A small helical binder for immunity protein 51

The surface this binder covers is built from several strands and the loops beside them, and it mixes acidic side chains with hydrophobic and aromatic ones. It belongs to immunity protein 51 of a polymorphic toxin system from Gammaproteobacteria. The binder is a 93-residue helical miniprotein that meets this surface with its third and fourth helices and the loop between them.

The target sequence: MLRALHDVNNMNLFFIRPGYESDHDLIEFSGDHRSDDFTSVFPILENALKPSRITLEDFVTDDYVWEFEFESGIFELNDDWGGLFIITKTNHENVINQISKALVSSGYFKEIKVDTSQYT

The starting binder: PTPEEIGEEFVRRIRKALGDKDERLQKALERLARKVRQYRSEEDDDEVEEALYEVADAVKEYLKENKHKISFKKKREVRMAFKDFIDKMFLGQ

In silico complex, binder last:
Amino acid sequence: MLRALHDVNNMNLFFIRPGYESDHDLIEFSGDHRSDDFTSVFPILENALKPSRITLEDFVTDDYVWEFEFESGIFELNDDWGGLFIITKTNHENVINQISKALVSSGYFKEIKVDTSQYT
Amino acid sequence: PTPEEIGEEFVRRIRKALGDKDERLQKALERLARKVRQYRSEEDDDEVEEALYEVADAVKEYLKENKHKISFKKKREVRMAFKDFIDKMFLGQ
Repeated sequence: MLRALHDVNNMNLFFIRPGYESDHDLIEFSGDHRSDDFTSVFPILENALKPSRITLEDFVTDDYVWEFEFESGIFELNDDWGGLFIITKTNHENVINQISKALVSSGYFKEIKVDTSQYT
Repeated sequence: PTPEEIGEEFVRRIRKALGDKDERLQKALERLARKVRQYRSEEDDDEVEEALYEVADAVKEYLKENKHKISFKKKREVRMAFKDFIDKMFLGQ
């Protein structure tokens, strides 16, 4: 009994876009981030970035917001019913680049390009 | 502030952040406002809490349906509105 080999089409996807009503880019993940087969982002970020502090806040709307503090800055991993996102707080461009690199280097995520004109 | 005032502020904050066009959300907000207006003692807490969770459910559905139309500033305002309501209504803040 052979399992089908995974190819690039089975990887989880993310893209970088302008935040709506924001001066900064964010990372948005495609697909159903709450499905059983969606690769967990949290341990990839923890292992790659070696954060000095992580805090969690959860809400009655089932929103989950992790704030990561690490050497290069501060960001949130935002999980709500609308999607999964990474929102930077400081050192925005550098933090986005490091997170994107960590996601791609994990082998479980692939960056795609999208038309960003709709987000401005 | 009175329970009624706490409820009116909550409804205003949700409507400011998410608008007033979604029928399910507006019905849930109106039910909550009614339950808070009827509030007299801690024995009424369960009815208000039930109405609050109905609003939370309507917000969850709204986010699913409008995920690319809602800024993170607005999402944070909604989260804080729920937190402030709970703090003021149930925790004596």

All the structures and binding outcomes here come from computation, and none has been measured. In each round, a script makes one or two replacements in the incumbent, the best design so far, and the result is compared with it.

What does R to E at position 34 do? The binder's R34 sits in the second helix and has no lasting contact with the target. The variant ranks about level with the incumbent, which is still the starting design, and is not kept. E34 makes no contact either, so the reversed charge is probably too remote to matter.

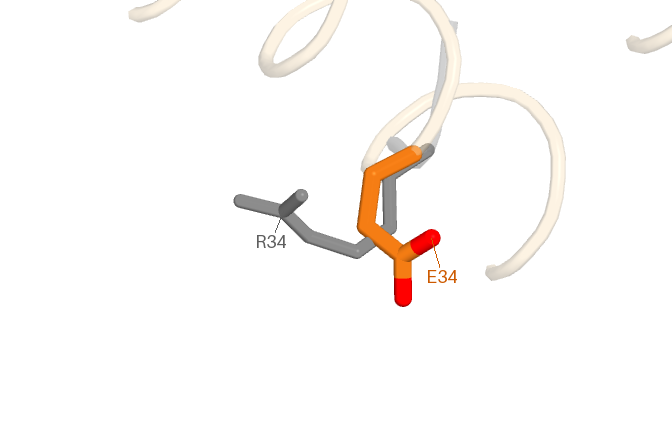
R to E at position 34, with the old side chain gray and the new one orange; target residues, blue in these close-ups, are too distant to appear here. Throughout, dashed lines are the polar contacts of just the one model drawn; the text counts only contacts that most of the models share.

How does the design respond to L to V at position 63? The binder's L63, in the third helix, rests against the target's W81. This replacement is predicted to boost binding, and the variant becomes the incumbent. V63 only grazes the target's D80 and G82, so new contacts hardly explain the gain. A shorter side chain may let the helix settle more comfortably beside this target loop.

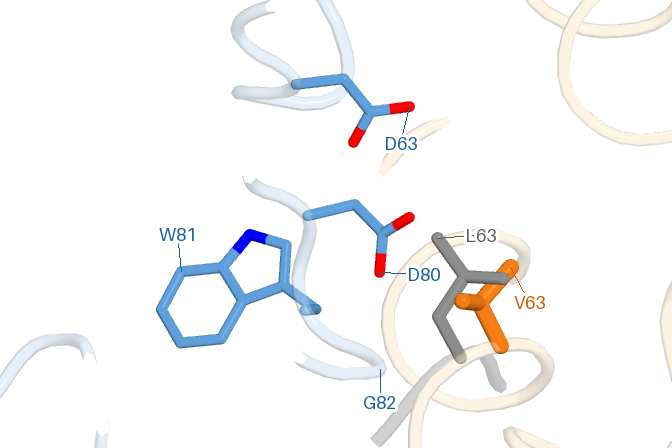
L to V at position 63, with the target's D63, D80, W81 and G82.

What comes of K to Y at position 60? The binder's K60, also in the third helix, lies against the target's T61, D62 and W81 and forms a salt bridge with D62. The variant ranks far lower and is discarded. Y60 keeps only the contact with W81, and a separate salt bridge, from the binder's K83 to the target's E57, disappears. The likely problem is that the bulky ring gives up a polar bond to the target around T61 and D62 and offers none in return.

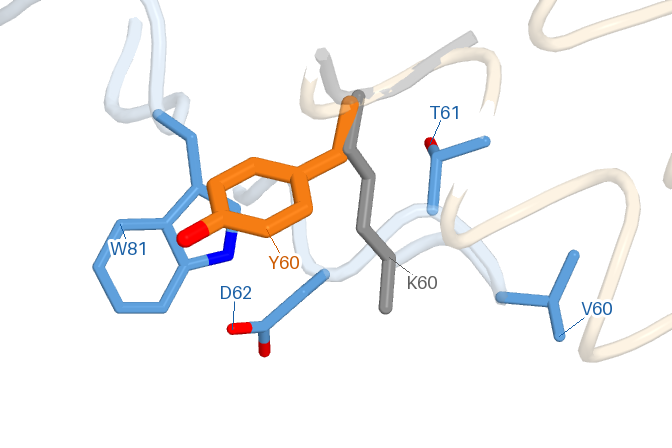
K to Y at position 60, with the target's V60, T61, D62 and W81.

How does E to D at position 8 compare? The binder's E8 is in the first helix, away from the interface. Predicted binding is essentially unchanged, and the incumbent stays. D8 has the same charge on a shorter side chain and is likewise out of touch with the target.

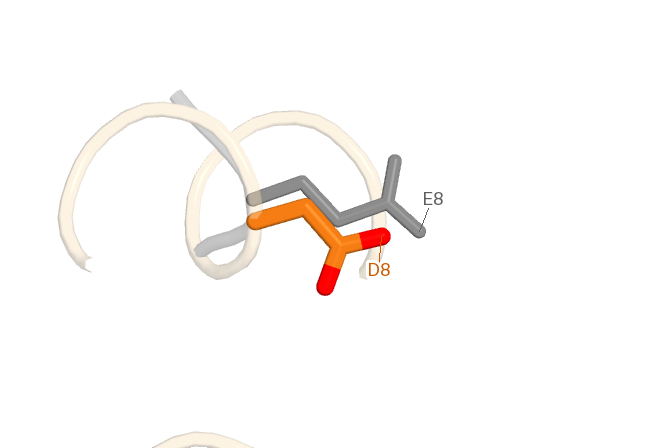
E to D at position 8, with no target residue near enough to draw.

What happens with A to I at position 56? In the incumbent, this third-helix alanine just brushes the target's V60 and T61. The two designs rank about the same, so A56 remains. I56 presses more fully against both residues, while the bridge from the binder's K83 to the target's E57 is lost. The two effects may cancel, or neither may count for much.

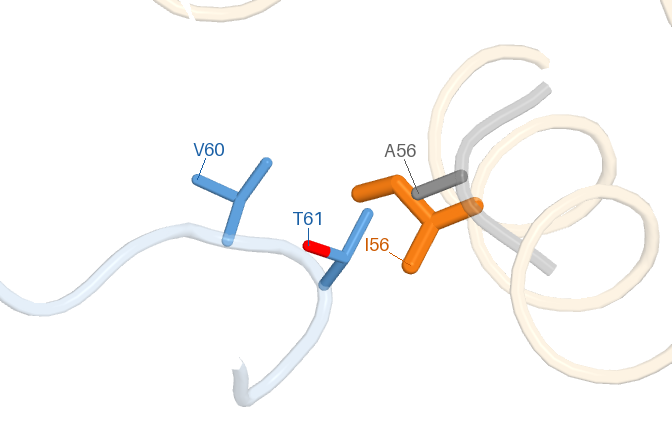
A to I at position 56, with the target's V60 and T61.

What is the effect of S to N at position 71? The binder's S71, in the loop between the third and fourth helices, leans on the target's Y20. The ranking hardly moves, and the replacement is not adopted. N71 keeps that contact and adds a hydrogen bond to the target's E21, but the binder's H68 parts from the target's Y119. A hydrogen bond at the edge of an interface competes with water, which may be why this one brings no net gain.

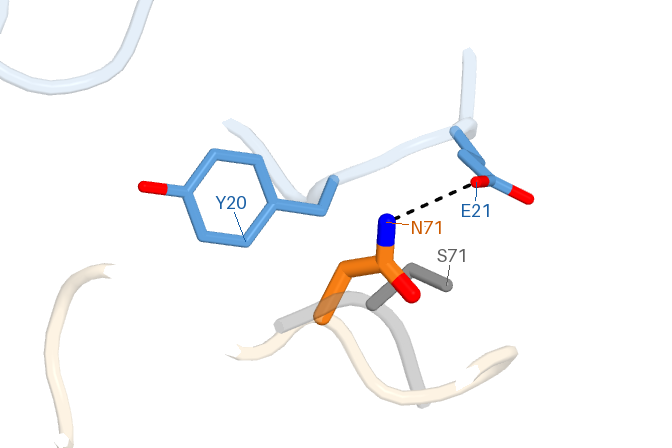
S to N at position 71, with the target's Y20 and E21.

And S to M at position 71? The starting point is again the binder's serine against the target's Y20. Methionine is predicted to diminish binding, so S71 stays. M71 lies against both Y20 and E21 of the target, so extra contact is no guarantee of improvement. Since serine and asparagine fare alike, this spot beside an acidic residue may prefer a small polar side chain to a long hydrophobic one.

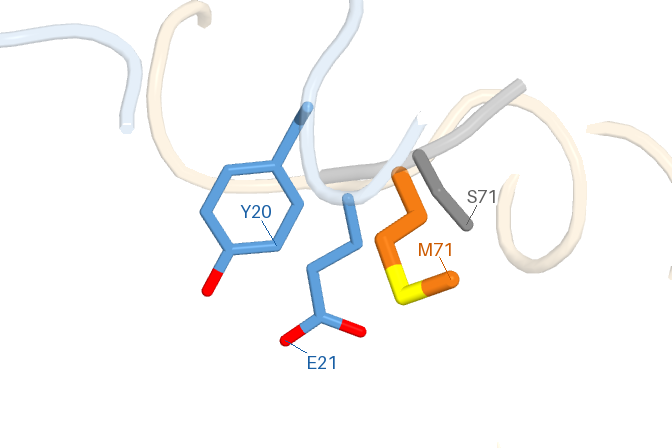
S to M at position 71, with the target's Y20 and E21.

What follows from pairing R to H at position 76 with R to Y at position 79? Both arginines are in the binder's fourth helix. R76 forms a salt bridge with the target's E76. R79 lies against the target's F59 and D63, bridges to its D63 and D80, and hydrogen-bonds to its N78. The pair is predicted to diminish binding sharply and is dropped. H76 has no stable contact, and Y79 still touches the target's F59 and D63 but makes none of the polar bonds. Removing positive charge from this acidic patch is the probable cause, though the round cannot divide the loss between the replacements.

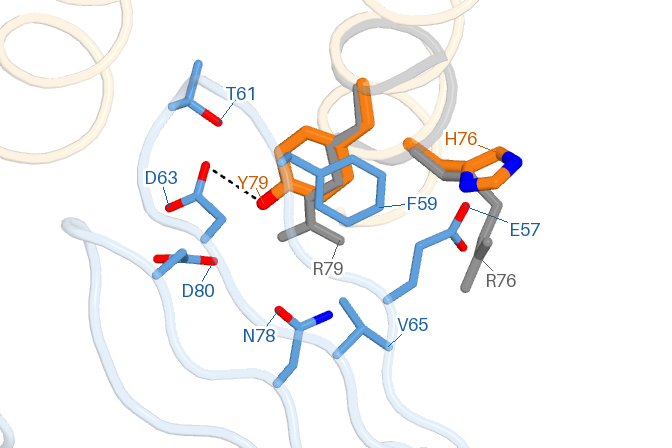
R to Y at position 79 and R to H at position 76, with target residues including F59, D63, N78 and D80.

What about E to A at position 47 together with K to N at position 74? The binder's E47, in the third helix, does not engage the target, and its K74, in the fourth, only skims the target's E21. This variant ranks higher, and both replacements join V63 in the new incumbent. Neither A47 nor N74 holds a contact with the target, so the interface does not explain the result. The effect may arise within the binder itself, and neither replacement can be credited alone.

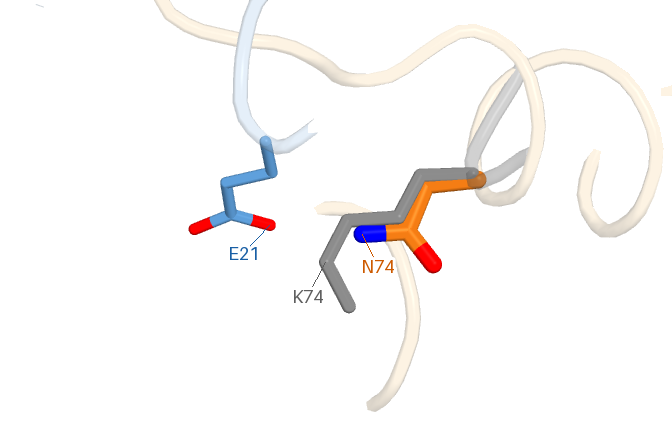
K to N at position 74, with the target's E21.

Where do V to I at position 59 and K to M at position 60 lead? In the binder's third helix, V59 sits against the target's T61, while K60 touches T61, D62 and W81 and bridges to D62. The combination ranks far below the incumbent and is set aside. I59 is left with only a glancing contact to T61, though the binder's K83 now reaches the target's F59. M60 touches the same residues as lysine but cannot form the salt bridge. As with tyrosine, the missing polar bond is a plausible cause, but I59 may share the responsibility.

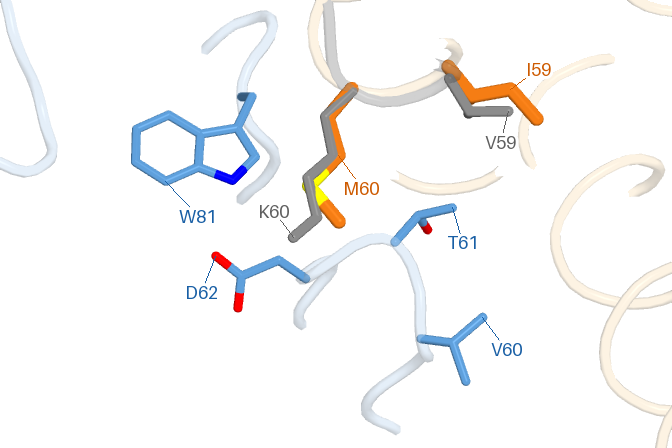
K to M at position 60 and V to I at position 59, with the target's V60, T61, D62 and W81.

How does K to N at position 60 fare? This again replaces the binder lysine that bridges to the target's D62 and touches T61 and W81. No real change in binding is predicted, and K60 is retained. N60 still touches T61 and W81, and it hydrogen-bonds to the backbone of T61. Elsewhere, the binder's H68 gains a hydrogen bond to the target's E28, and the binder's V59 loses touch with T61. The salt bridge therefore looks replaceable, perhaps provided that another polar bond takes its place.

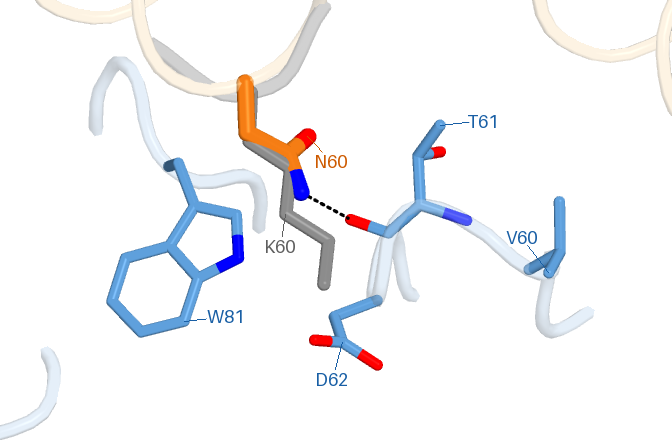
K to N at position 60, with the target's V60, T61, D62 and W81.

What does F to L at position 10 bring? The binder's F10 belongs to the first helix and has no sustained contact with the target. The variant ranks alongside the incumbent and is not carried forward. L10 also stays clear of the target, and the binder seems to tolerate either hydrophobic side chain.

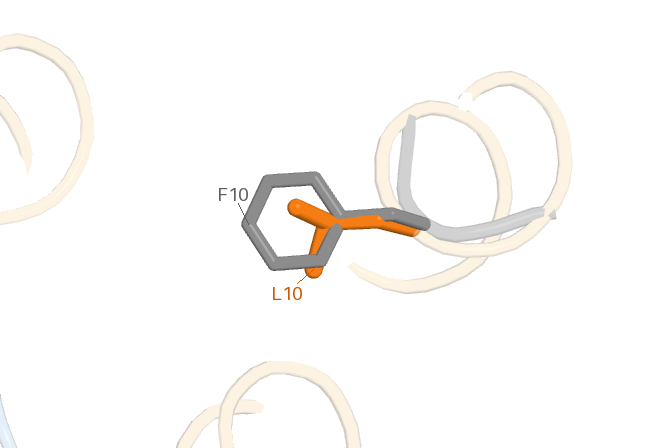
F to L at position 10, with no target residue within drawing range.

What results from V to R at position 63 combined with F to Q at position 72? The binder's V63 lightly touches the target's D80, W81 and G82. Its F72, in the fourth helix, nestles among the target's L26, N78, F85 and I87. A large drop in binding is predicted, and neither replacement is kept. R63 gains a salt bridge to the target's D63, but Q72 touches only I87. The binder's V59, K75 and R79 also lose contacts with the target's T61, D80 and N78, respectively. Glutamine probably fills the largely hydrophobic patch poorly, although the long arginine could also be displacing the binder.

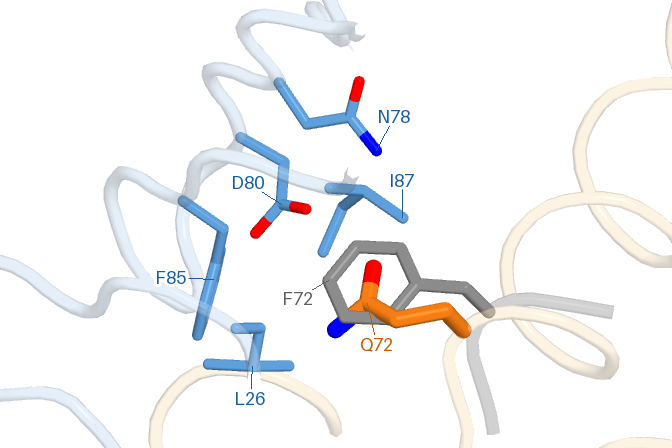
F to Q at position 72, with the target's L26, N78, D80, F85 and I87.

How does V to T at position 63 play out? The binder's valine makes only faint contact with the target's D80, W81 and G82. Threonine ranks about the same, so V63 stays. T63 has a similar shape and brushes the same residues, which suggests that compact size matters more here than hydrophobicity.

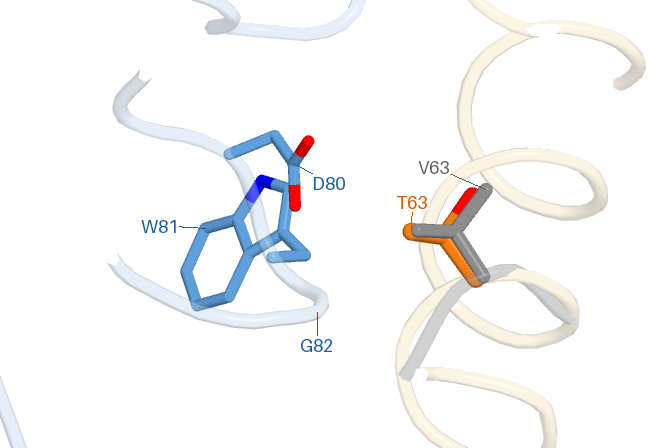
V to T at position 63, with the target's D80, W81 and G82.

What happens on making R to D at position 76? The binder's R76 forms a salt bridge with the target's E76. The replacement leaves predicted binding roughly where it is, and the incumbent stands. D76 puts a negative charge close to that glutamate, yet there is no clear penalty, so the bridge seems to contribute little. This points toward position 79 as the main source of the loss when both arginines are replaced, although that position is never tested alone.

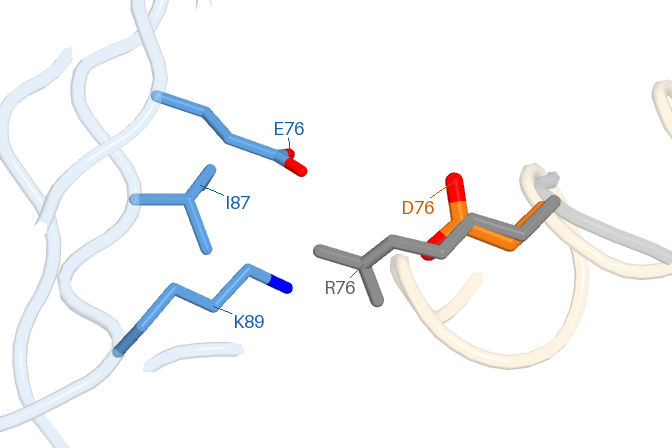
R to D at position 76, with the target's E76, I87 and K89.

What does F to Y at position 72 do? The binder's phenylalanine lies among the target's L26, N78, F85 and I87. The variant ranks much lower, and F72 is retained. Y72 hydrogen-bonds to the target's E76 but, of the original partners, keeps only I87. The added hydroxyl probably shifts the ring out of its hydrophobic seat, which echoes the contacts lost with glutamine.

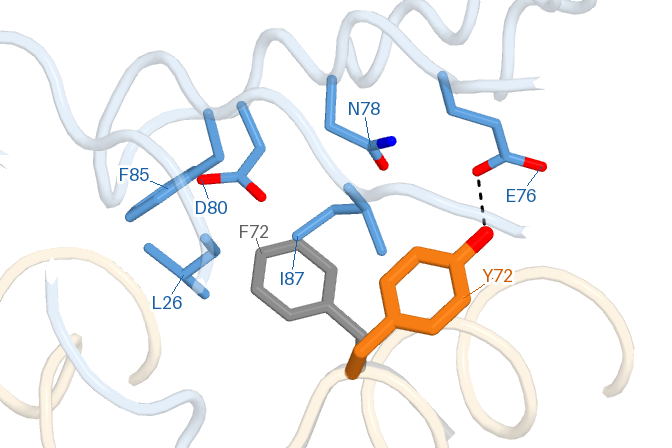
F to Y at position 72, with the target's L26, E76, N78, D80, F85 and I87.

The best design overall carries L to V at position 63, E to A at position 47 and K to N at position 74. It ranks far higher than the starting design, and its interface is predicted with confidence.

Its sequence: PTPEEIGEEFVRRIRKALGDKDERLQKALERLARKVRQYRSEEDDDAVEEALYEVADAVKEYVKENKHKISFKNKREVRMAFKDFIDKMFLGQ

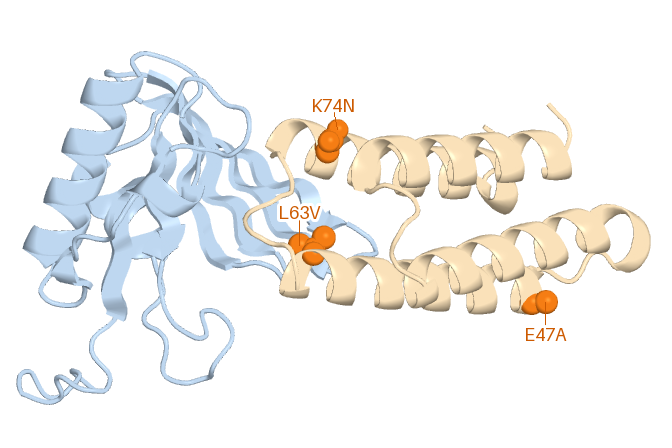
The final complex, with the target pale blue, the binder pale orange and the side chains that differ from the start shown as orange spheres.

For this target, the predictions favor phenylalanine at binder position 72, seated among the target's L26, N78, F85 and I87, and arginine at 79, facing the target's D63, N78 and D80, though the evidence for that arginine is indirect. Binder position 60 does best with a polar bond to the target's T61 or D62, from asparagine or lysine. Position 63 suits a compact valine or threonine, and position 71 a small polar residue. The A47 and N74 pair is favored for reasons the contacts do not reveal.

The modelled interface also has the binder's V59 and F82 against the target's T61, K64 against W81, and salt bridges from K67 to the target's E28 and from K75 to its D80, none of them tested by a single replacement. The predictions argue against tyrosine at binder positions 60 and 72, methionine at 71 and removing both arginines at 76 and 79. Methionine at 60 and glutamine at 72 are also suspect, though each appears only alongside another replacement.